Scientist: The target is a cyanobacterial protein with a calcium/calmodulin-dependent protein kinase II association domain: MPSADAVEALGTAWGKALASRDPHKIHALYDKEAVLLATFTNELDTPTEIHNYFVGLTKREGLQVQFDEQNIRILDNDTATNSGLYTFSFIENGKRVFVPARYTFVYAKRGNDWLIVEHHSSVRPEKTDAKSVQK

The starting design is a 68-residue minibinder: QDLDGFPPQDQRILEASRQIFLDALRDFRAFLAATGGEGDPKLVELYAETVRSSLRAFEILIRRFARR

The two are predicted to dock like this:
């Protein structure tokens, strides 16, 4: 069983890869059959589509991500999820802009490597979402 | 859906993907209940898009794993 810290480290590695602005380093974290879903794009379900998305994203100056909330679930020795809130930021017209989002990563262990098999990223809802309304 | 026919790891991946969709649907229903159906139309659209896209991701993975 992986630890929660080990799964958290996968998100940290993804954040470091983003900050390197090297699309090959980012794409290497994704399984060859991964699906990436972002609010502003169609479903990206081929290696070429996912790579090209990160080629575009990494053109942003000062690209960073900050994890604001993480909810880690260990499903088995070879499967885990991390869901929560993160905030992208980058410099646009000389000013740092911030884009908060909800995310989910689905991880699967392939050989010795933990890879992203599904990644969902969407605009964060307002205060009346499930987090703000106790149920 | 009958996920019993997939290899064990594939089953867990598909169950996780399905759960993302079910959670998105539950959150949308909770939003509608909390606002009495009179919530901000932009938020309604964002919740609906999250439900649609998560269902689509699950369908893509199902088809992909079934082709193995």
């Amino acid at each position: 069983m992986p630890s929660a810290d080990a799964v958290e480290a996968l998100g940290t590695a993804w954040g470091k890869a983003l900050a390197s602005r090297d699309p090959h380093k980012i794409h290497a974290l994704y399984d060859k059959e991964a699906v990436l879903l972002a609010t502003f794009t169609n479903e990206l379900d081929t290696p070429t589509e996912i790579h090209n998305y990160f080629v575009g994203l990494t053109k942003r100056e000062g690209l960073q991500v900050q994890f604001d909330e993480q909810n880690i679930r260990i499903l088995d020795n070879d499967t885990a999820t991390n869901s929560g809130l993160y905030t992208f930021s980058f410099i646009e017209n000389g000013k740092r802009v911030f884009v908060p989002a909800r995310y989910t990563f689905v991880y699967a262990k392939r050989g010795n490597d933990w890879l992203i098999v599904e990644h969902h990223s969407s605009v964060r809802p307002e205060k009346t979402d499930a987090k703000s309304v106790q149920k | 859906q009958d996920l019993d026919g997939f290899p064990p790891q594939d089953q867990r991946i598909l169950e996780a993907s399905r759960q993302i969709f079910l959670d998105a649907l539950r959150d949308f229903r909770a939003f509608l209940a909390a606002t009495g159906g009179e919530g901000d139309p932009k938020l309604v659209e964002l919740y609906a898009e999250t439900v649609r896209s998560s269902l689509r991701a699950f369908e893509i993975l199902i088809r992909r794993f079934a082709r193995r």

How does it sit?

Colleague: Two helices lie across the target's strands. Helix 1 runs past target D76, V106 and E118, while helix 2 covers target V35, L37 and nearby acidic loop residues. All structures and binding effects here are computed, not measured, and could be mistaken.

Scientist: Binder Q9 hydrogen-bonds to target R110 and the backbone of D78 and K109; F65 grazes target E33. How would you classify Q9R/F65I?

Colleague: Strongly affinity-reducing, by prediction. R9 only packs against target D78, I65 has no steady contact, and binder R12 loses its salt bridges. Arginine may fit glutamine's hydrogen-bonding niche poorly.

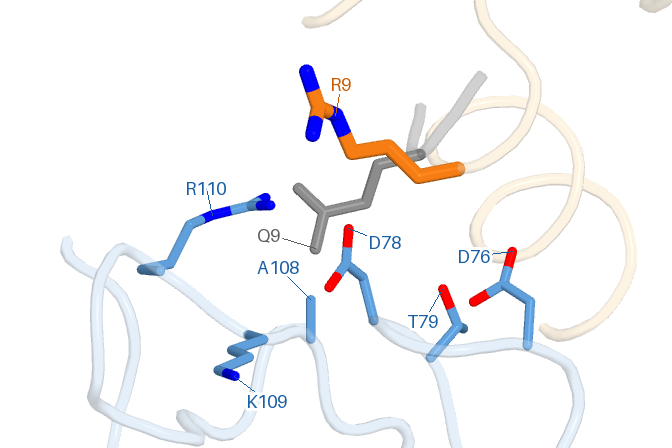
Q9R near target D78, K109 and R110, with the old side chain gray, the new one orange and target residues blue. Dashes in these pictures mark polar contacts in a single prediction; the text counts only contacts that most of the models share.

Scientist: Binder A57 rests on target L37. Would Q9I/A57F strengthen the grip?

Colleague: No, the predicted grip weakens. The pose shifts, with I9 against target L75 and D76, and F57 reaching T104 and H120. The ring may force that movement, and isoleucine cannot replace glutamine's hydrogen bonds.

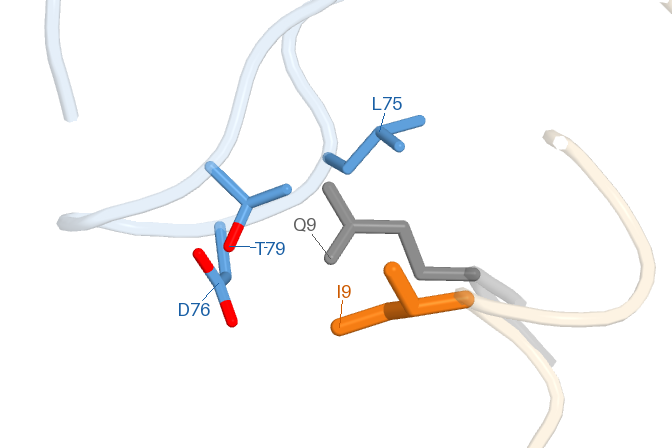
Q9I near target L75, D76 and T79, with the old binder laid onto the new pose.

Scientist: Binder L46 skims target T39 and V123. What is your estimate for L46R/A57G?

Colleague: It strengthens binding, by this estimate, and becomes the running best. R46 brushes target V123 through P125, and G57 brushes L37 and E118. Such faint contacts don't explain the gain.

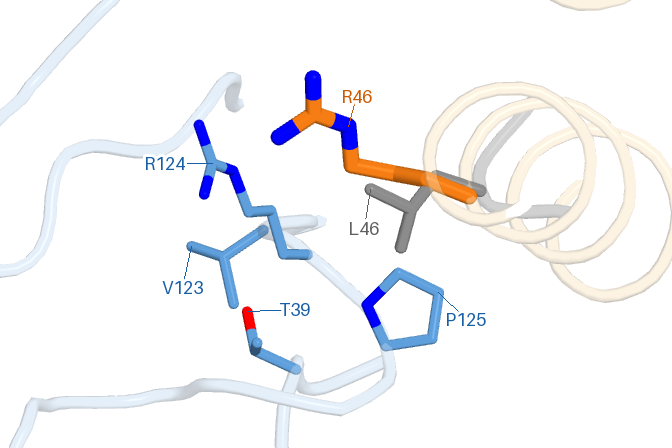
L46R near target T39, V123, R124 and P125.

Scientist: Binder E45 has no steady partner, F58 grazes target E118, and R64 bonds to the backbone of target E33 and D45, also salt-bridging D45. What does E45N/F58Y/R64V do to complex formation?

Colleague: It is predicted to be disfavoured. N45 and Y58 hardly touch the target, and V64 only packs on E33. Losing the polar bonds at 64 is a plausible cause.

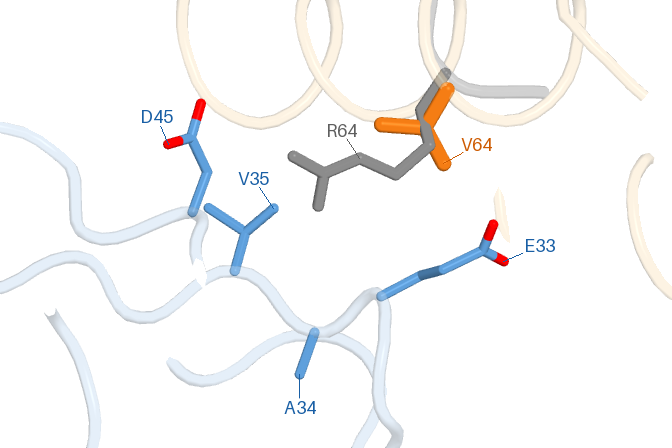
R64V near target E33, V35 and D45.

Scientist: Binder I13 packs against target A108 and V117, while R46 has only its light contacts. How does I13G/R46K classify?

Colleague: As strongly affinity-reducing in the prediction, with no reliable pose to inspect. I suspect glycine, which removes a hydrophobic contact and tends to destabilize helices.

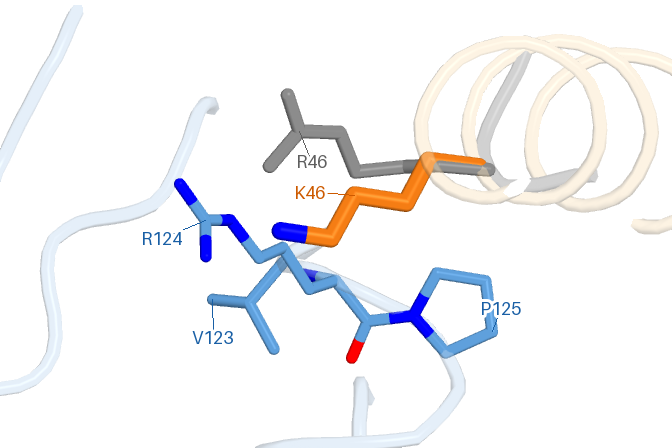
R46K near target V123, R124 and P125, with the variant laid onto the earlier pose.

Scientist: Binder T50 grazes target S122, S53 now only skims L37 and H120, and R64 holds E33 and D45. Would T50D/S53Q/R64K tighten the grip?

Colleague: Yes, predicted binding strengthens, making this the running best. D50 hydrogen-bonds to target S122, and Q53 to the backbone of A38 and T41. K64 gives up the salt bridge but keeps the backbone bonds and adds packing on V35. Binder R46 also bonds to target V123's backbone. The added hydrogen bonds may help, though no swap is isolated.

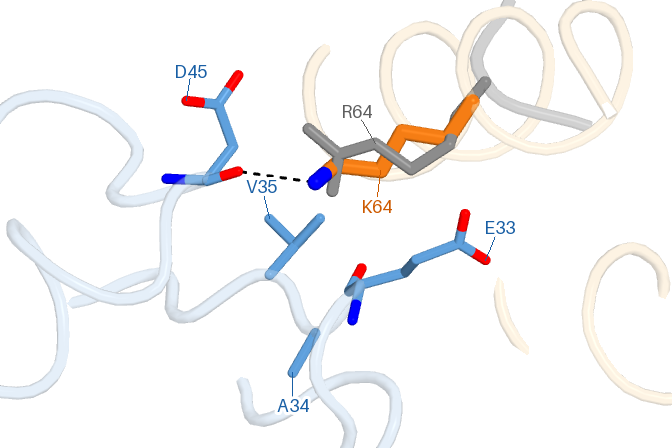
R64K near target E33, V35 and D45.

Scientist: Binder E49 barely reaches target F40, and S54 brushes L37 and H120. Your best estimate for E49F/S54T?

Colleague: Binding is estimated to strengthen, so both swaps join the running best. F49 packs against target T39 and F40, and T54 against H120. An aromatic ring and an extra methyl probably cover these surfaces better.

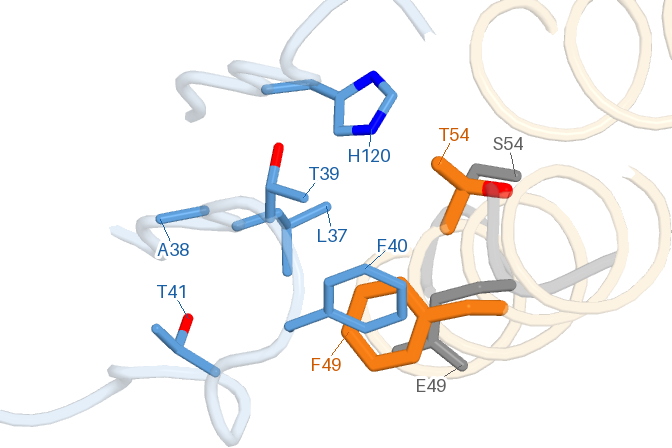
E49F/S54T near target T39, F40 and H120.

Scientist: Binder L43 lies on target P125, D50 bonds to S122, and I60 packs against V35, E43 and D45. Can you predict L43Q/D50N/I60M?

Colleague: Complex formation is predicted to suffer. Q43 and M60 keep the same partners, but N50 loses the hydrogen bond. Neutral asparagine may be a poorer acceptor there than aspartate.

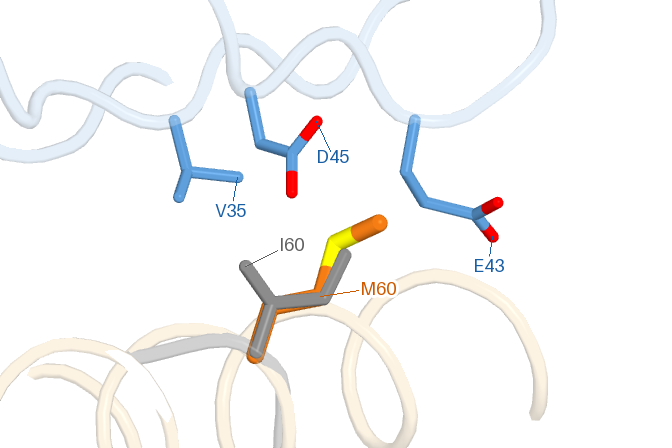
I60M near target V35, E43 and D45.

Scientist: Next is Q9F/L43F/L61F. Binder Q9 has its hydrogen bonds, L43 touches target P125, and L61 packs on V35 and E118. Which class?

Colleague: Predicted to be strongly affinity-reducing. F9 packs without hydrogen bonding, F43 meets target E126 instead, and F61 keeps leucine's partners. Binder I13, F49 and K64 each lose a contact, suggesting the rings disturb the fit.

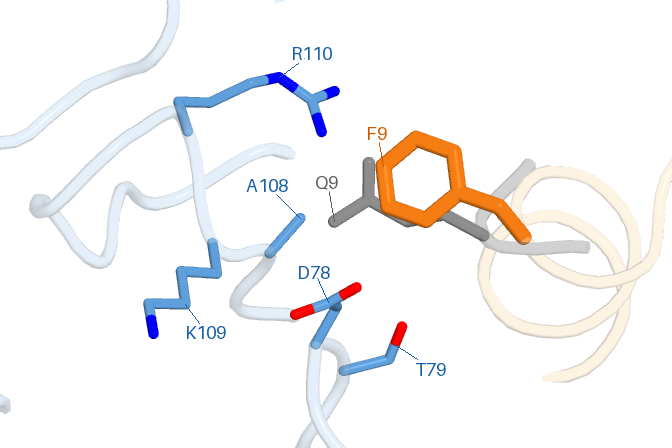
Q9F near target D78, K109 and R110.

Scientist: Binder R46 now packs on target F40 and P125 and bonds to V123's backbone. Q53 packs on target L37 and E43 alongside its backbone bonds. Would R46Q/Q53K grip harder?

Colleague: No, predicted binding stays roughly level, and the running best stands. Q46 only grazes target P125, while K53 preserves the bonds to A38 and T41. Arginine's contacts seem dispensable, or are offset elsewhere.

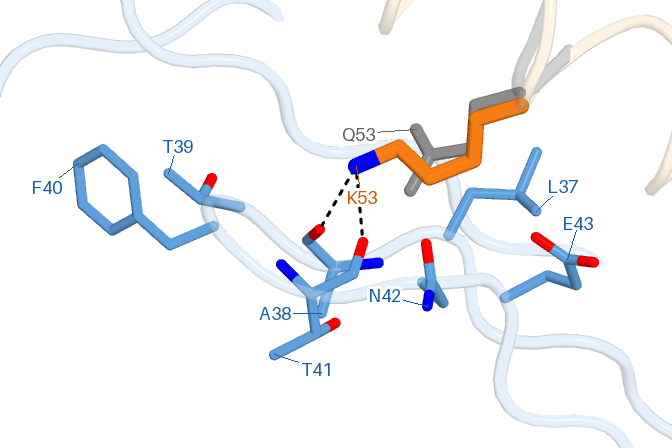
Q53K near target L37, A38, T41, N42 and E43.

Scientist: Binder S17 hydrogen-bonds to target E118, F49 covers T39 and F40, and L61 touches V35 and E118. How do you estimate S17N/F49A/L61I?

Colleague: Binding weakens greatly, by this estimate. N17 packs without the hydrogen bond, A49 loses steady contact, and I61 keeps only target V35. Losing the ring and loosening the hold on E118 could both matter.

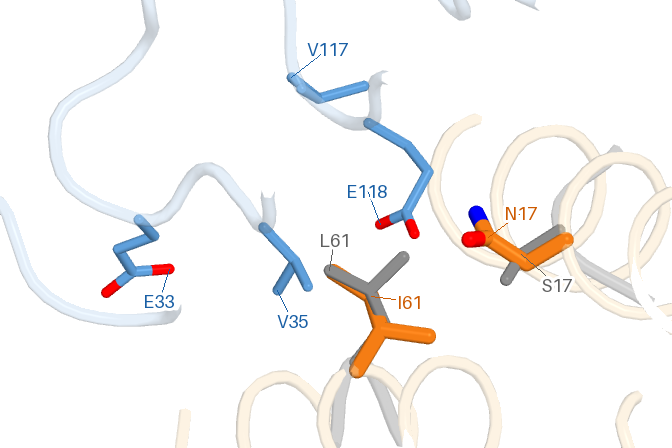
L61I and S17N near target V35, V117 and E118.

Scientist: Back to binder R46 and Q53, both bonded to target backbone. What do you predict for R46L/Q53S?

Colleague: Complex formation should be about unchanged, so neither is kept. L46 packs on target P125, and S53 barely reaches L37 and E43. Those backbone bonds appear less important than they look, although binder F49 gains a contact with target T41 that might compensate.

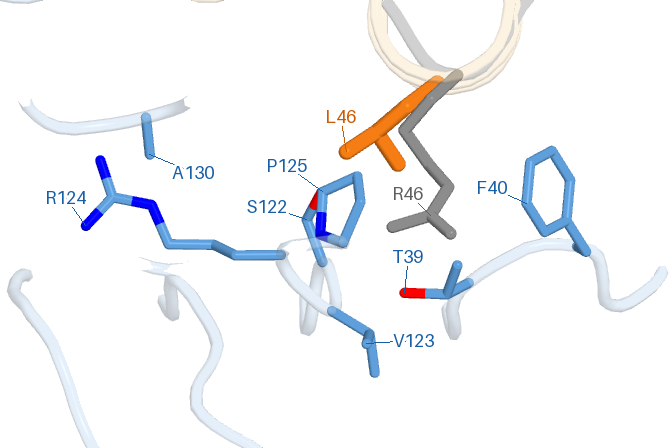
R46L near target F40, V123 and P125.

Scientist: Binder K42 has no steady contact, and I60 sits on target V35, E43 and D45. How would you class K42R/I60V?

Colleague: Neutral, as modelled, and not carried forward. R42 also finds no partner, while V60 retains all three. A smaller branched side chain apparently suffices.

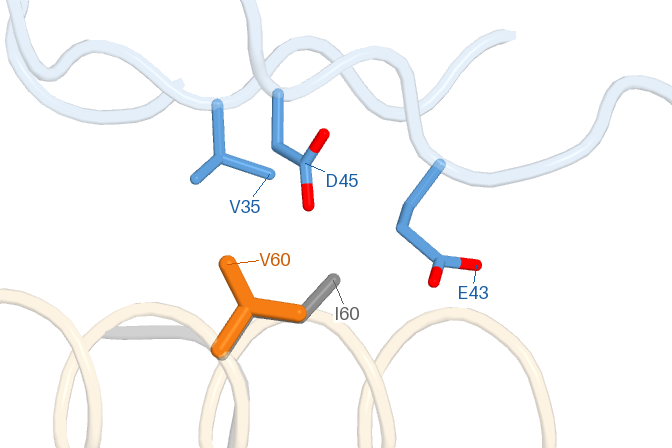
I60V near target V35, E43 and D45.

Scientist: Would I13V/R46M improve the grip, given binder I13 on target A108 and V117, and R46 on F40, V123 and P125?

Colleague: No, the computed grip is about the same, so the running best stays. V13 packs on target V106 and V117, and M46 on F40 and P125. Unlike glycine, valine preserves hydrophobic contact, which may be what position 13 needs.

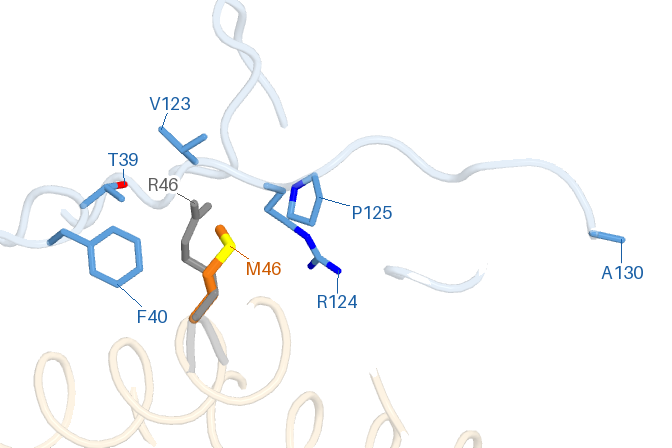
R46M near target F40, V123 and P125.

Scientist: Q9Y/I60E replaces the binder glutamine bonded to target D78, K109 and R110, and the isoleucine over V35, E43 and D45. Your estimate?

Colleague: Weaker binding, by this estimate. Y9 only brushes target T79 and R110, and E60 puts negative charge beside D45. Lost hydrogen bonds and repulsion are both plausible costs.

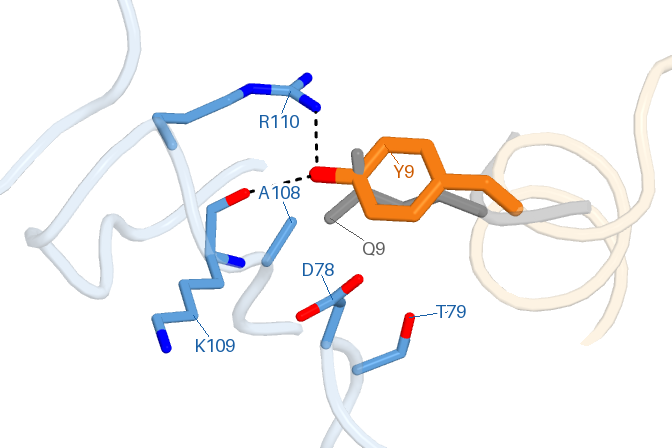
Q9Y near target D78, T79, K109 and R110.

Scientist: Binder I20 packs on target T104, E118 and H120, and F58 skims E118. What is the prediction for I20Y/F58Y?

Colleague: Complex formation is predicted to be disfavoured. Y20 trades target E118 and H120 for T81, S83 and V106, while Y58 remains marginal. Tyrosine may be too large at 20, but F58Y appears in both this step and an earlier losing one, so it could contribute.

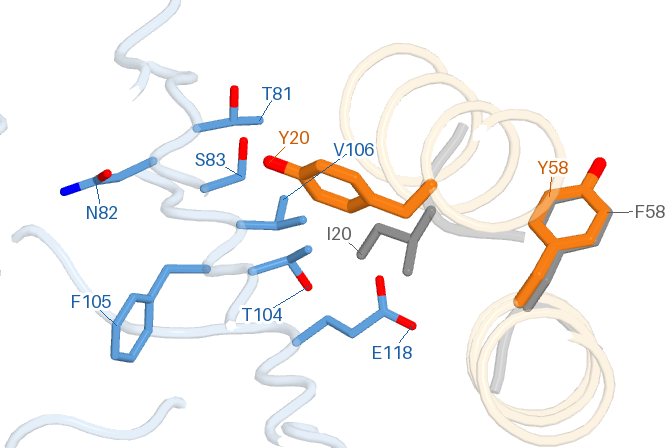
I20Y/F58Y near target T81, S83, T104, V106 and E118.

Scientist: Which design is best overall?

Colleague: The one carrying L46R/E49F/T50D/S53Q/S54T/A57G/R64K. It is predicted to bind far better than the start, with a confidently modelled interface. Its sequence is: QDLDGFPPQDQRILEASRQIFLDALRDFRAFLAATGGEGDPKLVERYAFDVRQTLRGFEILIRKFARR

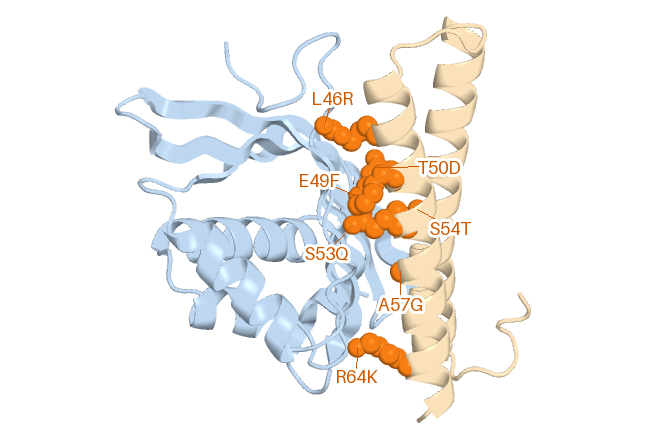
The final complex, with the target pale blue, the binder pale orange and side chains changed from the start as orange spheres.

Scientist: What does this target want from a binder?

Colleague: Swaps came in groups, so individual roles are inferred. On helix 1, the predictions favor glutamine at 9 for target D78, K109 and R110, a branched hydrophobe at 13 against V117, serine at 17 for E118, and isoleucine at 20.

On helix 2, they favor phenylalanine at 49 against target F40, aspartate at 50 for S122, threonine at 54 against H120, and a small residue at 57. Isoleucine or valine at 60 and leucine at 61 cover target V35, while a long basic side chain at 64 reaches the backbone of E33 and D45. Binder positions 46 and 53 look tolerant.

The predictions argue against replacing Q9, glycine at 13, bulky rings at 20, 57 or 61, and negative charge at 60 beside target D45.